# Antibody Recognition of an IDEAL Domain-Containing Protein

The target is an IDEAL domain-containing protein from the Terrabacteria group.

Target sequence: MKYNTNVKHTTLEAFVTTVNDLGIELIINEALREVRKRQLIELIDDALVNKDEAAFNQYTAEYKNLEAFLGE

Starting antibody Fv, with heavy (HC) and light (LC) chains each numbered sequentially: VH: QVQLVQSGAEVKKPGSSVKVSCKASGGSDRFVRYSWVRQAPGQGLEWMGGIVPHFDFANYAQKFQGRVTITADESTSTAYMELSSLRSEDTAVYYCAREDSGESEDSDYSHLYIAIWGQGTTVTVSS VL: QSALTQPASVSASPGQSITISCTGTSSDIGRYNAVSWYQQHPGKAPKLLIFDVSNRPSGVSHRFSGSKSGNTASLTISGLQAEDEADYYCSSKAPGLAEVFGTGTKVTVL

Predicted complex (target, then binder):
Amino acid sequence: MKYNTNVKHTTLEAFVTTVNDLGIELIINEALREVRKRQLIELIDDALVNKDEAAFNQYTAEYKNLEAFLGE
Amino acid sequence: QVQLVQSGAEVKKPGSSVKVSCKASGGSDRFVRYSWVRQAPGQGLEWMGGIVPHFDFANYAQKFQGRVTITADESTSTAYMELSSLRSEDTAVYYCAREDSGESEDSDYSHLYIAIWGQGTTVTVSS
Amino acid sequence: QSALTQPASVSASPGQSITISCTGTSSDIGRYNAVSWYQQHPGKAPKLLIFDVSNRPSGVSHRFSGSKSGNTASLTISGLQAEDEADYYCSSKAPGLAEVFGTGTKVTVL
């Protein structure tokens, strides 16, 4: 007595829904990280132009962490 | 006066890698960026990427992302550009260049600009 | 990122003035005041002529001047001399801390 048909179908539908939801969340999170990466480049550019060492260190550290997370 | 002296010409086979060095003589600045620009025979200038050595921060043109690595050793005032998976289309003169956001009495600037160029390094990719 | 568009060649006689155009987009030339111009003689490295649209570094002749309007920058060479015969490239800051170069213009002194 492993399964009944209703439990098996319901479990498969829940599994498929869960996989789809995780896939969508991963896509959104990757997109948000790419947006932040582009924002950081603009902040790094501003820090470089203004010779703002504290801001430059802060934003480049965050940028490097994002690159490591994205596998770049 | 700052001068950039690059390593010598290289002949490479397709599929290999090349690493070009660029030594700056003269004082360094914390916010100096060094760029790498290439020029294929009879072609124009193409920016590859750059590095701010003091902060170990490099960025790359999208075309070269994944194939180019730019590094620097601040203690020796030397920048490096490594290009992997070489093809015949990578045959070019490779320039290092010092960027500066230098001062102008005209105030409200200075975006980065390439101020000083190295002599160039010819890389030939042939079988 | 596409190269900035320049005319392939321009020619004039000694003493005349020429203007080289450099057309980009609202994302580069139109966004930043960060246009540079470079002179390159055959077999030589490029040399900076103009930075930040119109600024001339020390040691560059006042015969070179730069300007921009909208998405187009211009280099003007007045009092054309034989040694001005060279290739000329514009460049602009672009998004992503990037640089983009123009296609290049060969100047011929007749």
């Amino acid at each position: 007595m492993k399964y009944n048909t209703n439990v098996k179908h319901t479990t498969l539908e829940a599994f498929v829904t869960t996989v789809n939801d995780l896939g969508i969340e991963l896509i959104i999170n990757e997109a948000l990280r790419e947006v932040r990466k582009r924002q950081l480049i603009e902040l790094i550019d501003d820090a470089l132009v203004n010779k703002d060492e504290a801001a430059f260190n802060q934003y480049t550290a965050e940028y490097k962490n994002l690159e490591a997370f994205l596998g770049e | 006066q700052v001068q950039l002296v690059q390593s010598g010409a290289e002949v490479k086979k397709p599929g290999s890698s090349v690493k070009v060095s660029c030594k700056a003589s003269g004082g360094s600045d914390r916010f100096v960026r060094y760029s790498w620009v290439r020029q294929a025979p009879g072609q124009g200038l193409e920016w590859m990427g750059g590095i701010v050595p003091h902060f170990d921060f490099a960025n790359y043109a999208q075309k070269f992302q994944g194939r180019v690595t730019i590094t620097a050793d601040e203690s020796t005032s030397t920048a490096y550009m490594e290009l992997s998976s070489l093809r015949s289309e990578d045959t070019a003169v490779y320039y290092c260049a010092r960027e500066d956001s230098g001062e102008s009495e005209d105030s409200d600037y200075s975006h980065l600009y390439i101020a000083i160029w190295g002599q160039g390094t010819t890389v030939t990719v042939s079988s | 990122q596409s190269a900035l568009t320049q005319p392939a060649s321009v020619s004039a006689s000694p003493g005349q003035s020429i203007t080289i155009s450099c057309t980009g987009t609202s994302s580069d030339i139109g966004r930043y005041n960060a246009v540079s111009w470079y002179q390159q003689h055959p077999g030589k490295a490029p040399k900076l002529l103009i930075f930040d649209v119109s600024n001339r570094p020390s040691g560059v002749s006042h015969r070179f001047s730069g300007s921009k309007s909208g998405n187009t920058a211009s280099l003007t060479i007045s009092g054309l001399q034989a040694e001005d015969e060279a290739d000329y490239y514009c460049s602009s800051k672009a998004p992503g801390l990037a640089e983009v170069f123009g296609t290049g213009t060969k100047v011929t002194v007749l």

All structures and binding outcomes here are computed, and none has been tested by experiment.

## 1. HC Phe31 and Phe55

Engineered into the starting design, HC phenylalanine 31 to isoleucine and HC phenylalanine 55 to aspartate loosen predicted binding. HC Phe31, in CDR-H1, rests against target Leu48, Lys51, Asp52, Glu53 and Phe56. HC Phe55, in CDR-H2, meets target Glu53, Phe56 and Asn57, and its backbone hydrogen-bonds to target Lys64. The variant cannot be placed reliably. Losing two rings around target Phe56 is a plausible cause, though the swaps cannot be judged separately.

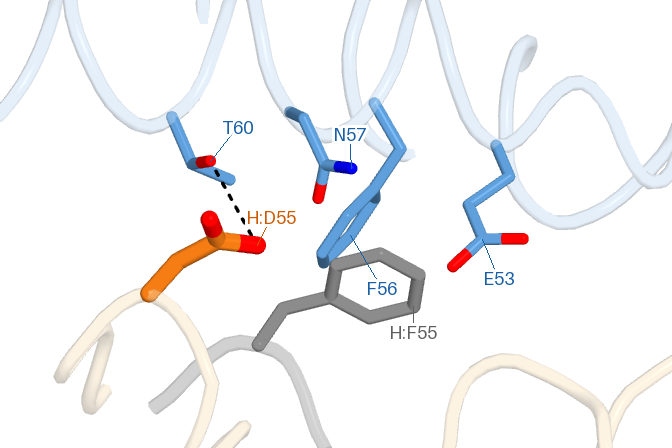
HC phenylalanine 55 to aspartate, with the old side chain gray, the new one orange, and target Glu53, Phe56, Asn57 and Thr60 blue. Only one of the repeated predictions is pictured each time, with dashes for its possible hydrogen bonds; the description keeps to bonds found in a majority of the models.

## 2. LC Pro95

Swap LC proline 95 to glutamate and the binder is predicted to bind much like the running best. This CDR-L3 proline only grazes target Glu42, and the glutamate finds no lasting partner, so little seems at stake. The proline stays.

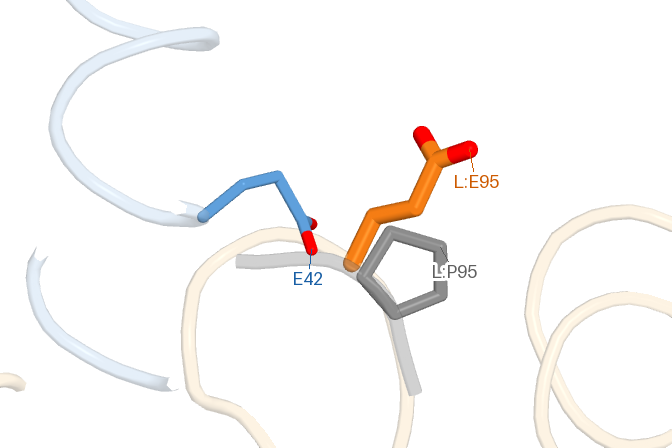
LC proline 95 to glutamate, near target Glu42.

## 3. HC Phe55 and LC Arg31

Following HC phenylalanine 55 to valine and LC arginine 31 to lysine, the complex shows impaired binding in the model. No dependable pose emerges. Valine offers less surface than the ring lying on target Glu53, Phe56 and Asn57, while lysine is shorter than the CDR-L1 arginine paired with target Glu42. Either swap could be responsible.

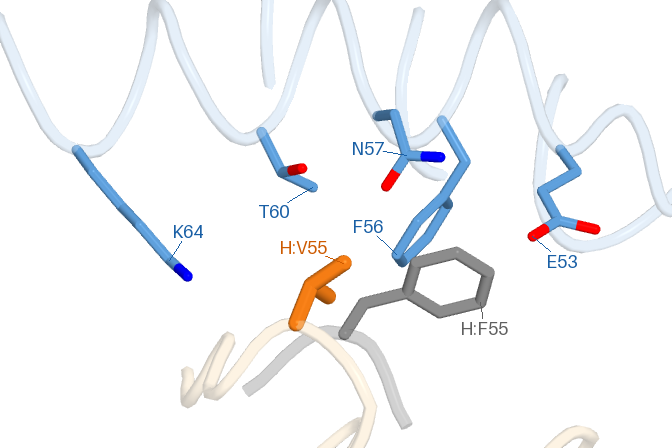
HC phenylalanine 55 to valine, overlaid on the earlier pose with target Glu53, Phe56, Asn57, Thr60 and Lys64.

## 4. HC Ser101

Introduced into the running best, HC serine 101 to glutamate weakens computed binding. The CDR-H3 serine just brushes target Lys51. Glutamate might seem a natural partner for that lysine, but the variant's placement is uncertain. Perhaps a larger, charged group fits poorly beside target Leu48 and Val49.

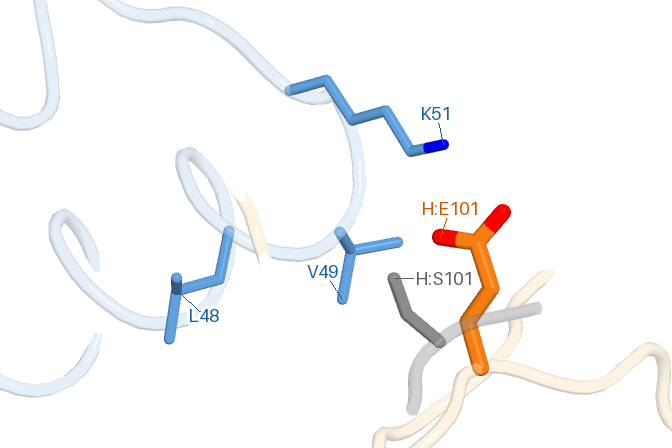
HC serine 101 to glutamate, with target Leu48, Val49 and Lys51.

## 5. HC Leu112

Swap HC leucine 112 to alanine and the antibody ends up a weaker predicted binder. The CDR-H3 leucine makes a hydrophobic contact with target Leu48, and without it the model settles on no trustworthy pose. A methyl group is probably too short to cover that surface.

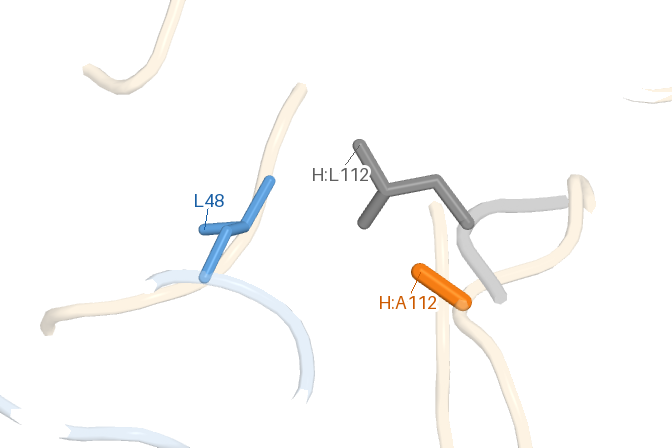
HC leucine 112 to alanine, beside target Leu48.

## 6. LC Pro95 and Glu99

Following LC proline 95 to glutamate and LC glutamate 99 to tyrosine, the complex shows improved predicted binding. LC position 95 skims target Glu42 before and after, and neither residue at LC position 99 holds a steady contact. Since the first swap was neutral alone, the tyrosine or the combination probably matters, but the contacts do not show how. Both CDR-L3 swaps enter the running best.

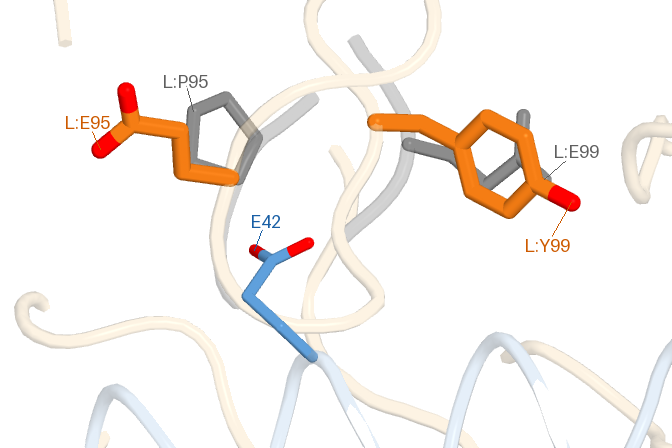
LC proline 95 to glutamate and LC glutamate 99 to tyrosine, with target Glu42.

## 7. HC Phe57 and LC Arg31

Built into the running best, HC phenylalanine 57 to methionine and LC arginine 31 to glutamate loosen modelled binding. The CDR-H2 ring spans target Ile41, Ile44, Phe56, Thr60 and Tyr63, whereas methionine keeps only Phe56 and Thr60. LC position 31 trades a glancing touch on target Glu42 for contact with target Arg38.

The antibody shifts, gaining CDR-H3 backbone hydrogen bonds to target Asp45 and Asp46 but losing the one from HC Asp56 to target Lys64. The new bonds apparently fail to offset the losses, which cannot be assigned to one swap.

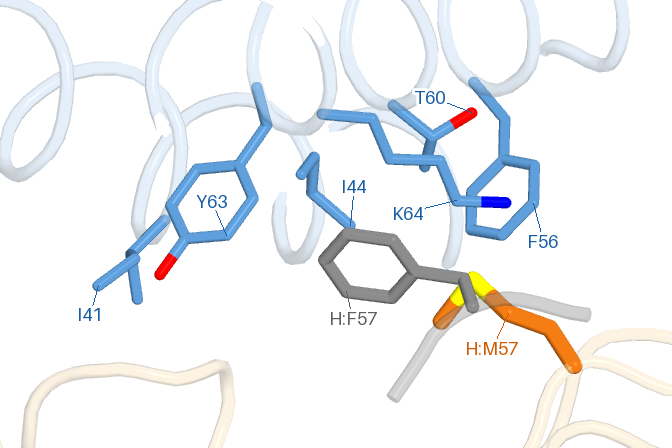
HC phenylalanine 57 to methionine, among target Ile41, Ile44, Phe56, Thr60, Tyr63 and Lys64.

## 8. HC Phe57 and LC Tyr32

Swap HC phenylalanine 57 to aspartate and LC tyrosine 32 to lysine, and the binder is expected to be weaker. The aspartate forms a salt bridge with target Lys64, but of the ring's partners it retains only target Phe56. LC position 32, in CDR-L1, stays at the fringe of target Glu42.

As the pose moves, HC Arg33 pairs with target Asp45 while HC Arg30 parts from target Glu53. Ion pairs seem a poor substitute for hydrophobic packing here, although the LC swap may contribute.

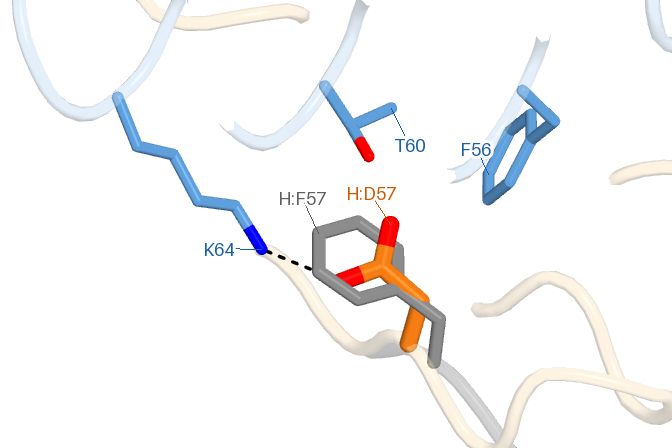
HC phenylalanine 57 to aspartate, with the earlier binder overlaid on the new pose beside target Phe56, Thr60 and Lys64.

## 9. LC Gly96

Following LC glycine 96 to lysine, computed binding is impaired. The CDR-L3 glycine lightly touches target Ile41 and Glu42. Lysine keeps only the slight Ile41 contact and forms no salt bridge. The loop may need glycine's small size or backbone freedom.

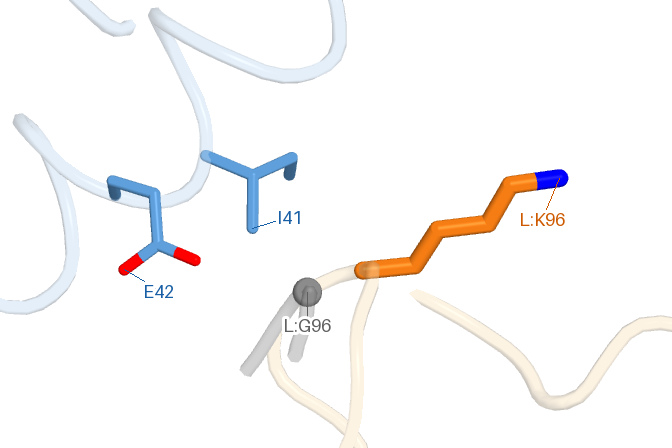
LC glycine 96 to lysine, near target Ile41 and Glu42.

## 10. HC Arg30

Engineered into the running best, HC arginine 30 to lysine preserves predicted binding. Both side chains reach from CDR-H1 to form a salt bridge with target Glu53, suggesting that either positive group serves. Arginine is retained.

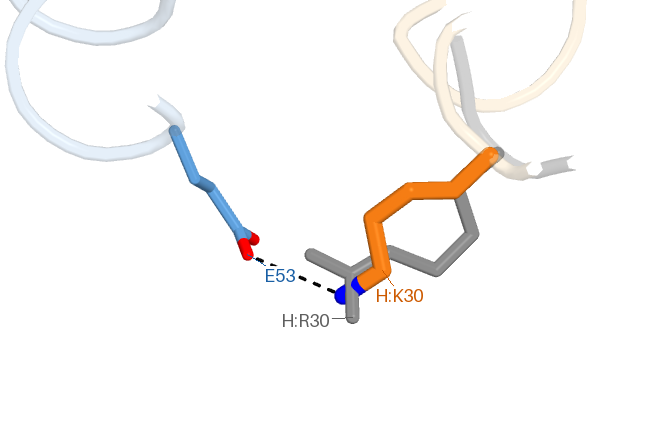
HC arginine 30 to lysine, facing target Glu53.

## 11. LC Lys93

Swap LC lysine 93 to tyrosine and the antibody becomes a weaker binder in the model. The CDR-L3 salt bridge to target Asp45 gives way to a hydrogen bond and packing against the same residue. HC Phe31 also loses target Asp52, and HC Val52 loses target Leu48. A flexible cation probably suits this acidic stretch better than a neutral ring.

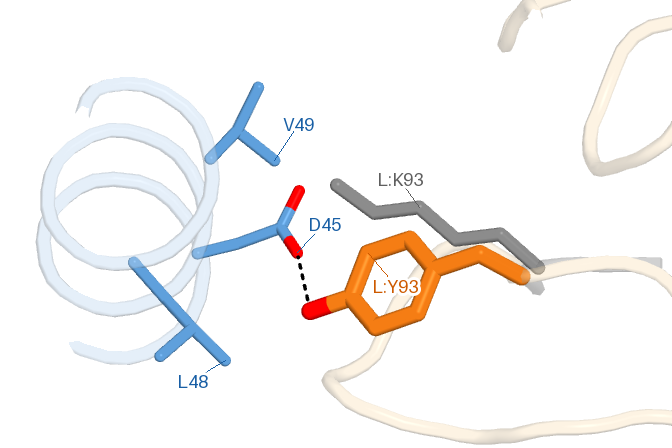
LC lysine 93 to tyrosine, with the earlier binder overlaid on the new pose beside target Asp45, Leu48 and Val49.

## 12. HC Phe57

Following HC phenylalanine 57 to leucine, the complex shows severely impaired predicted binding. Leucine keeps target Phe56 but gives up Ile41, Ile44, Thr60 and Tyr63. Nearby, HC Val52 loses target Phe56, and HC Phe55 loses target Glu53 and Asn57. This lone swap implies that hydrophobicity is not enough: like methionine and aspartate, leucine lacks the broad, flat ring that spans the patch.

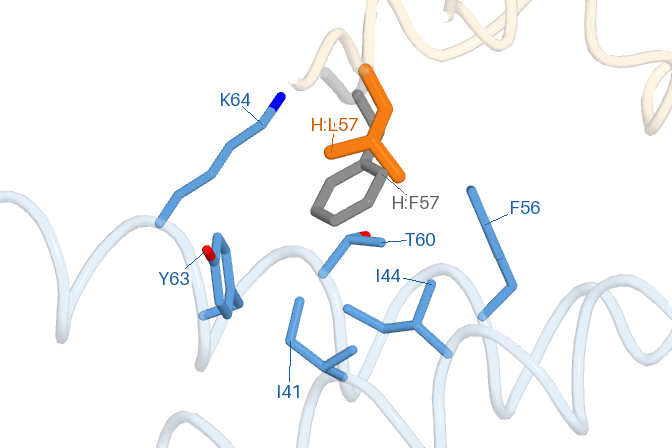
HC phenylalanine 57 to leucine, among target Ile41, Ile44, Phe56, Thr60, Tyr63 and Lys64.

## 13. HC Asp56

Placed in the running best, HC aspartate 56 to asparagine leaves expected binding about the same. This CDR-H2 residue hydrogen-bonds to target Lys64 through its backbone in both designs, which may explain why its charge matters little. Aspartate remains.

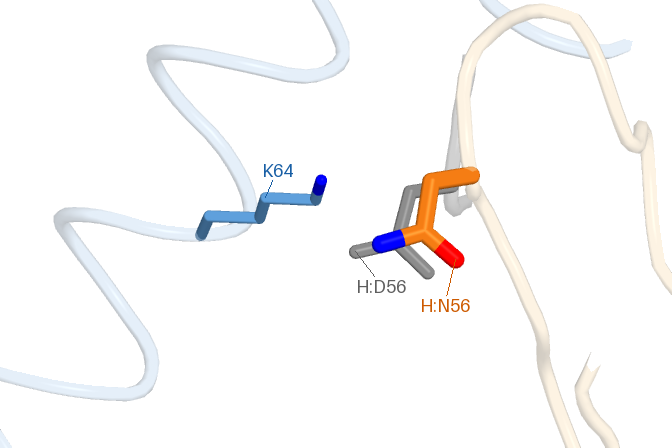
HC aspartate 56 to asparagine, beside target Lys64.

## 14. HC Phe31

Swap HC phenylalanine 31 to tryptophan and the antibody ends up a stronger predicted binder. Its target partners are still Leu48, Lys51, Asp52, Glu53 and Phe56. The larger indole probably covers them more fully, including the nonpolar stems of the charged side chains. Tryptophan joins the running best.

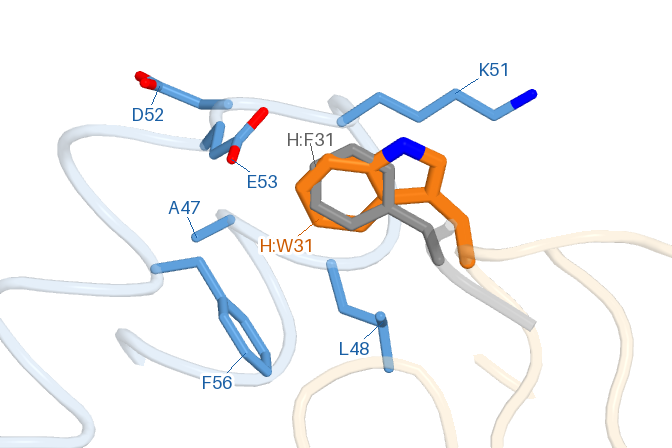
HC phenylalanine 31 to tryptophan, with target Ala47, Leu48, Lys51, Asp52, Glu53 and Phe56.

## 15. HC Tyr109

Following HC tyrosine 109 to aspartate, modelled binding is essentially unchanged. Neither residue engages the target consistently from this part of CDR-H3, which likely explains the tolerance for such different chemistry. Tyrosine is kept.

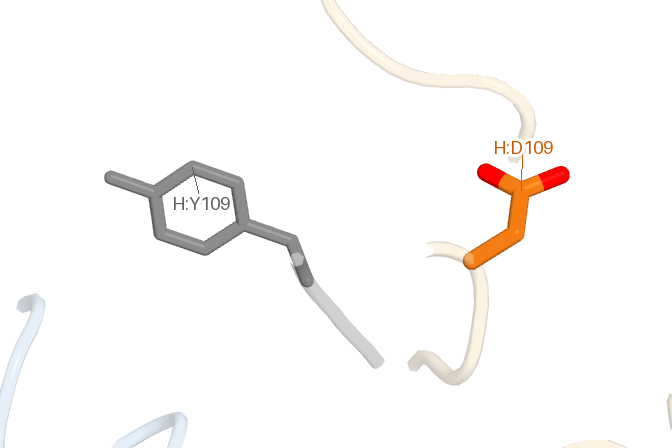
HC tyrosine 109 to aspartate, with the earlier binder overlaid on the new pose and no target residue near enough to draw.

## 16. LC Ala98

Engineered into the running best, LC alanine 98 to proline tightens predicted binding. Alanine has no stable partner, whereas proline sits against target Ile41 and may also stiffen CDR-L3. HC Leu112 gains contact with target Asp45, HC Gln65 with target Glu72, and LC Lys93 with target Glu42.

The gain comes even though LC Lys93 loses its salt bridge to target Asp45, HC Asp56 its hydrogen bond to target Lys64, and HC Asn59 its contact with target Ile41. The proline is carried forward.

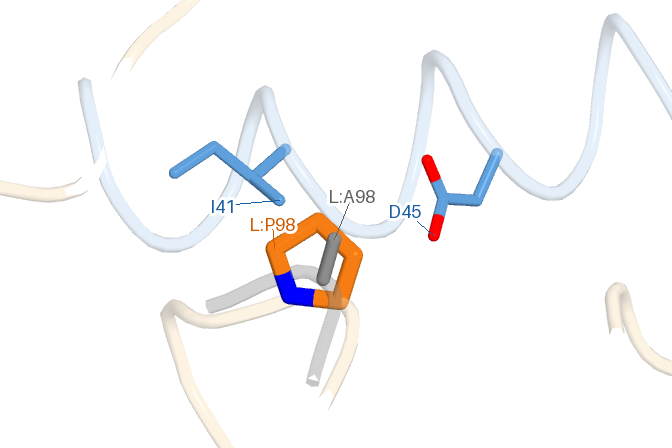
LC alanine 98 to proline, with target Ile41 and Asp45.

## 17. HC Arg33

Swap HC arginine 33 to lysine and computed binding stays level with the running best. Either CDR-H1 residue pairs with target Asp45 and lies against target Leu48, as suits a long, positively tipped chain. The links from HC Gln65 to target Glu67 and from LC Arg31 to target Glu42 disappear without evident cost. Arginine stays.

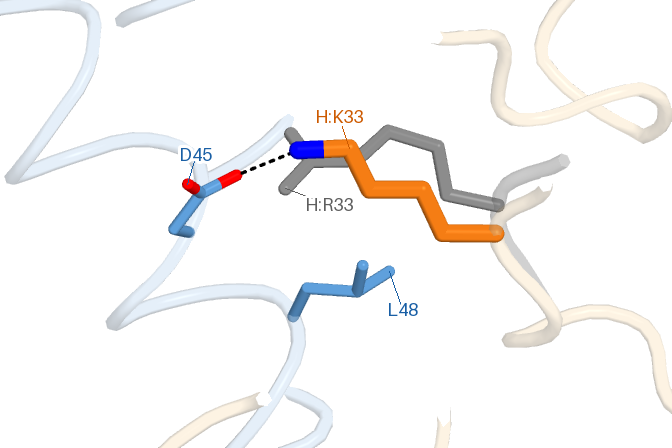
HC arginine 33 to lysine, with target Asp45 and Leu48.

## What the target wants from a binder

Variant 16 is the best overall, combining HC Trp31 with LC Glu95, Pro98 and Tyr99. Its interface is modelled with confidence, and it is predicted to bind far better than the starting design.

Final sequence: VH: QVQLVQSGAEVKKPGSSVKVSCKASGGSDRWVRYSWVRQAPGQGLEWMGGIVPHFDFANYAQKFQGRVTITADESTSTAYMELSSLRSEDTAVYYCAREDSGESEDSDYSHLYIAIWGQGTTVTVSS VL: QSALTQPASVSASPGQSITISCTGTSSDIGRYNAVSWYQQHPGKAPKLLIFDVSNRPSGVSHRFSGSKSGNTASLTISGLQAEDEADYYCSSKAEGLPYVFGTGTKVTVL

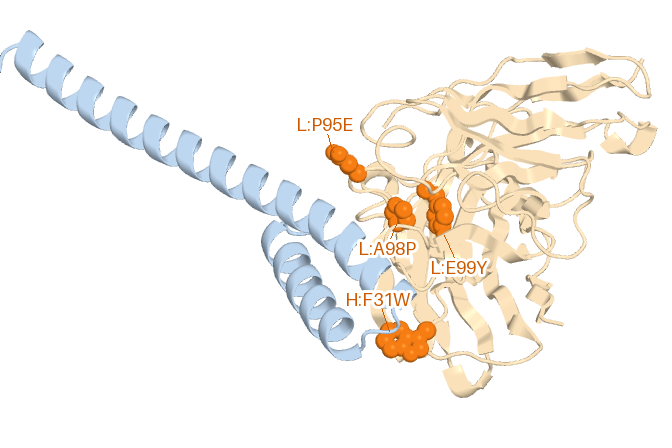
The final complex, with the target pale blue, the binder pale orange, and side chains that differ from the start as orange spheres.

The predictions favor broad aromatic coverage of the target's helical surface. HC position 57 prefers phenylalanine against target Ile44, Phe56, Thr60 and Tyr63, and HC position 31 prefers tryptophan over target Leu48 and Phe56. HC Leu112 supplies nonpolar bulk at target Leu48, and LC Pro98 covers target Ile41. HC Phe55 also appears worth keeping, though it was changed only in paired swaps.

Around this core, the models favor positive side chains facing acidic ones. Arginine or lysine serves at HC positions 30 and 33, opposite target Glu53 and Asp45. LC position 93 prefers lysine to tyrosine, and in the final design pairs with target Asp46.

The predictions argue against shrinking the hydrophobic anchors, replacing LC Lys93 with a neutral ring, or putting long charged side chains at HC Ser101 and LC Gly96 merely because an opposite charge lies nearby.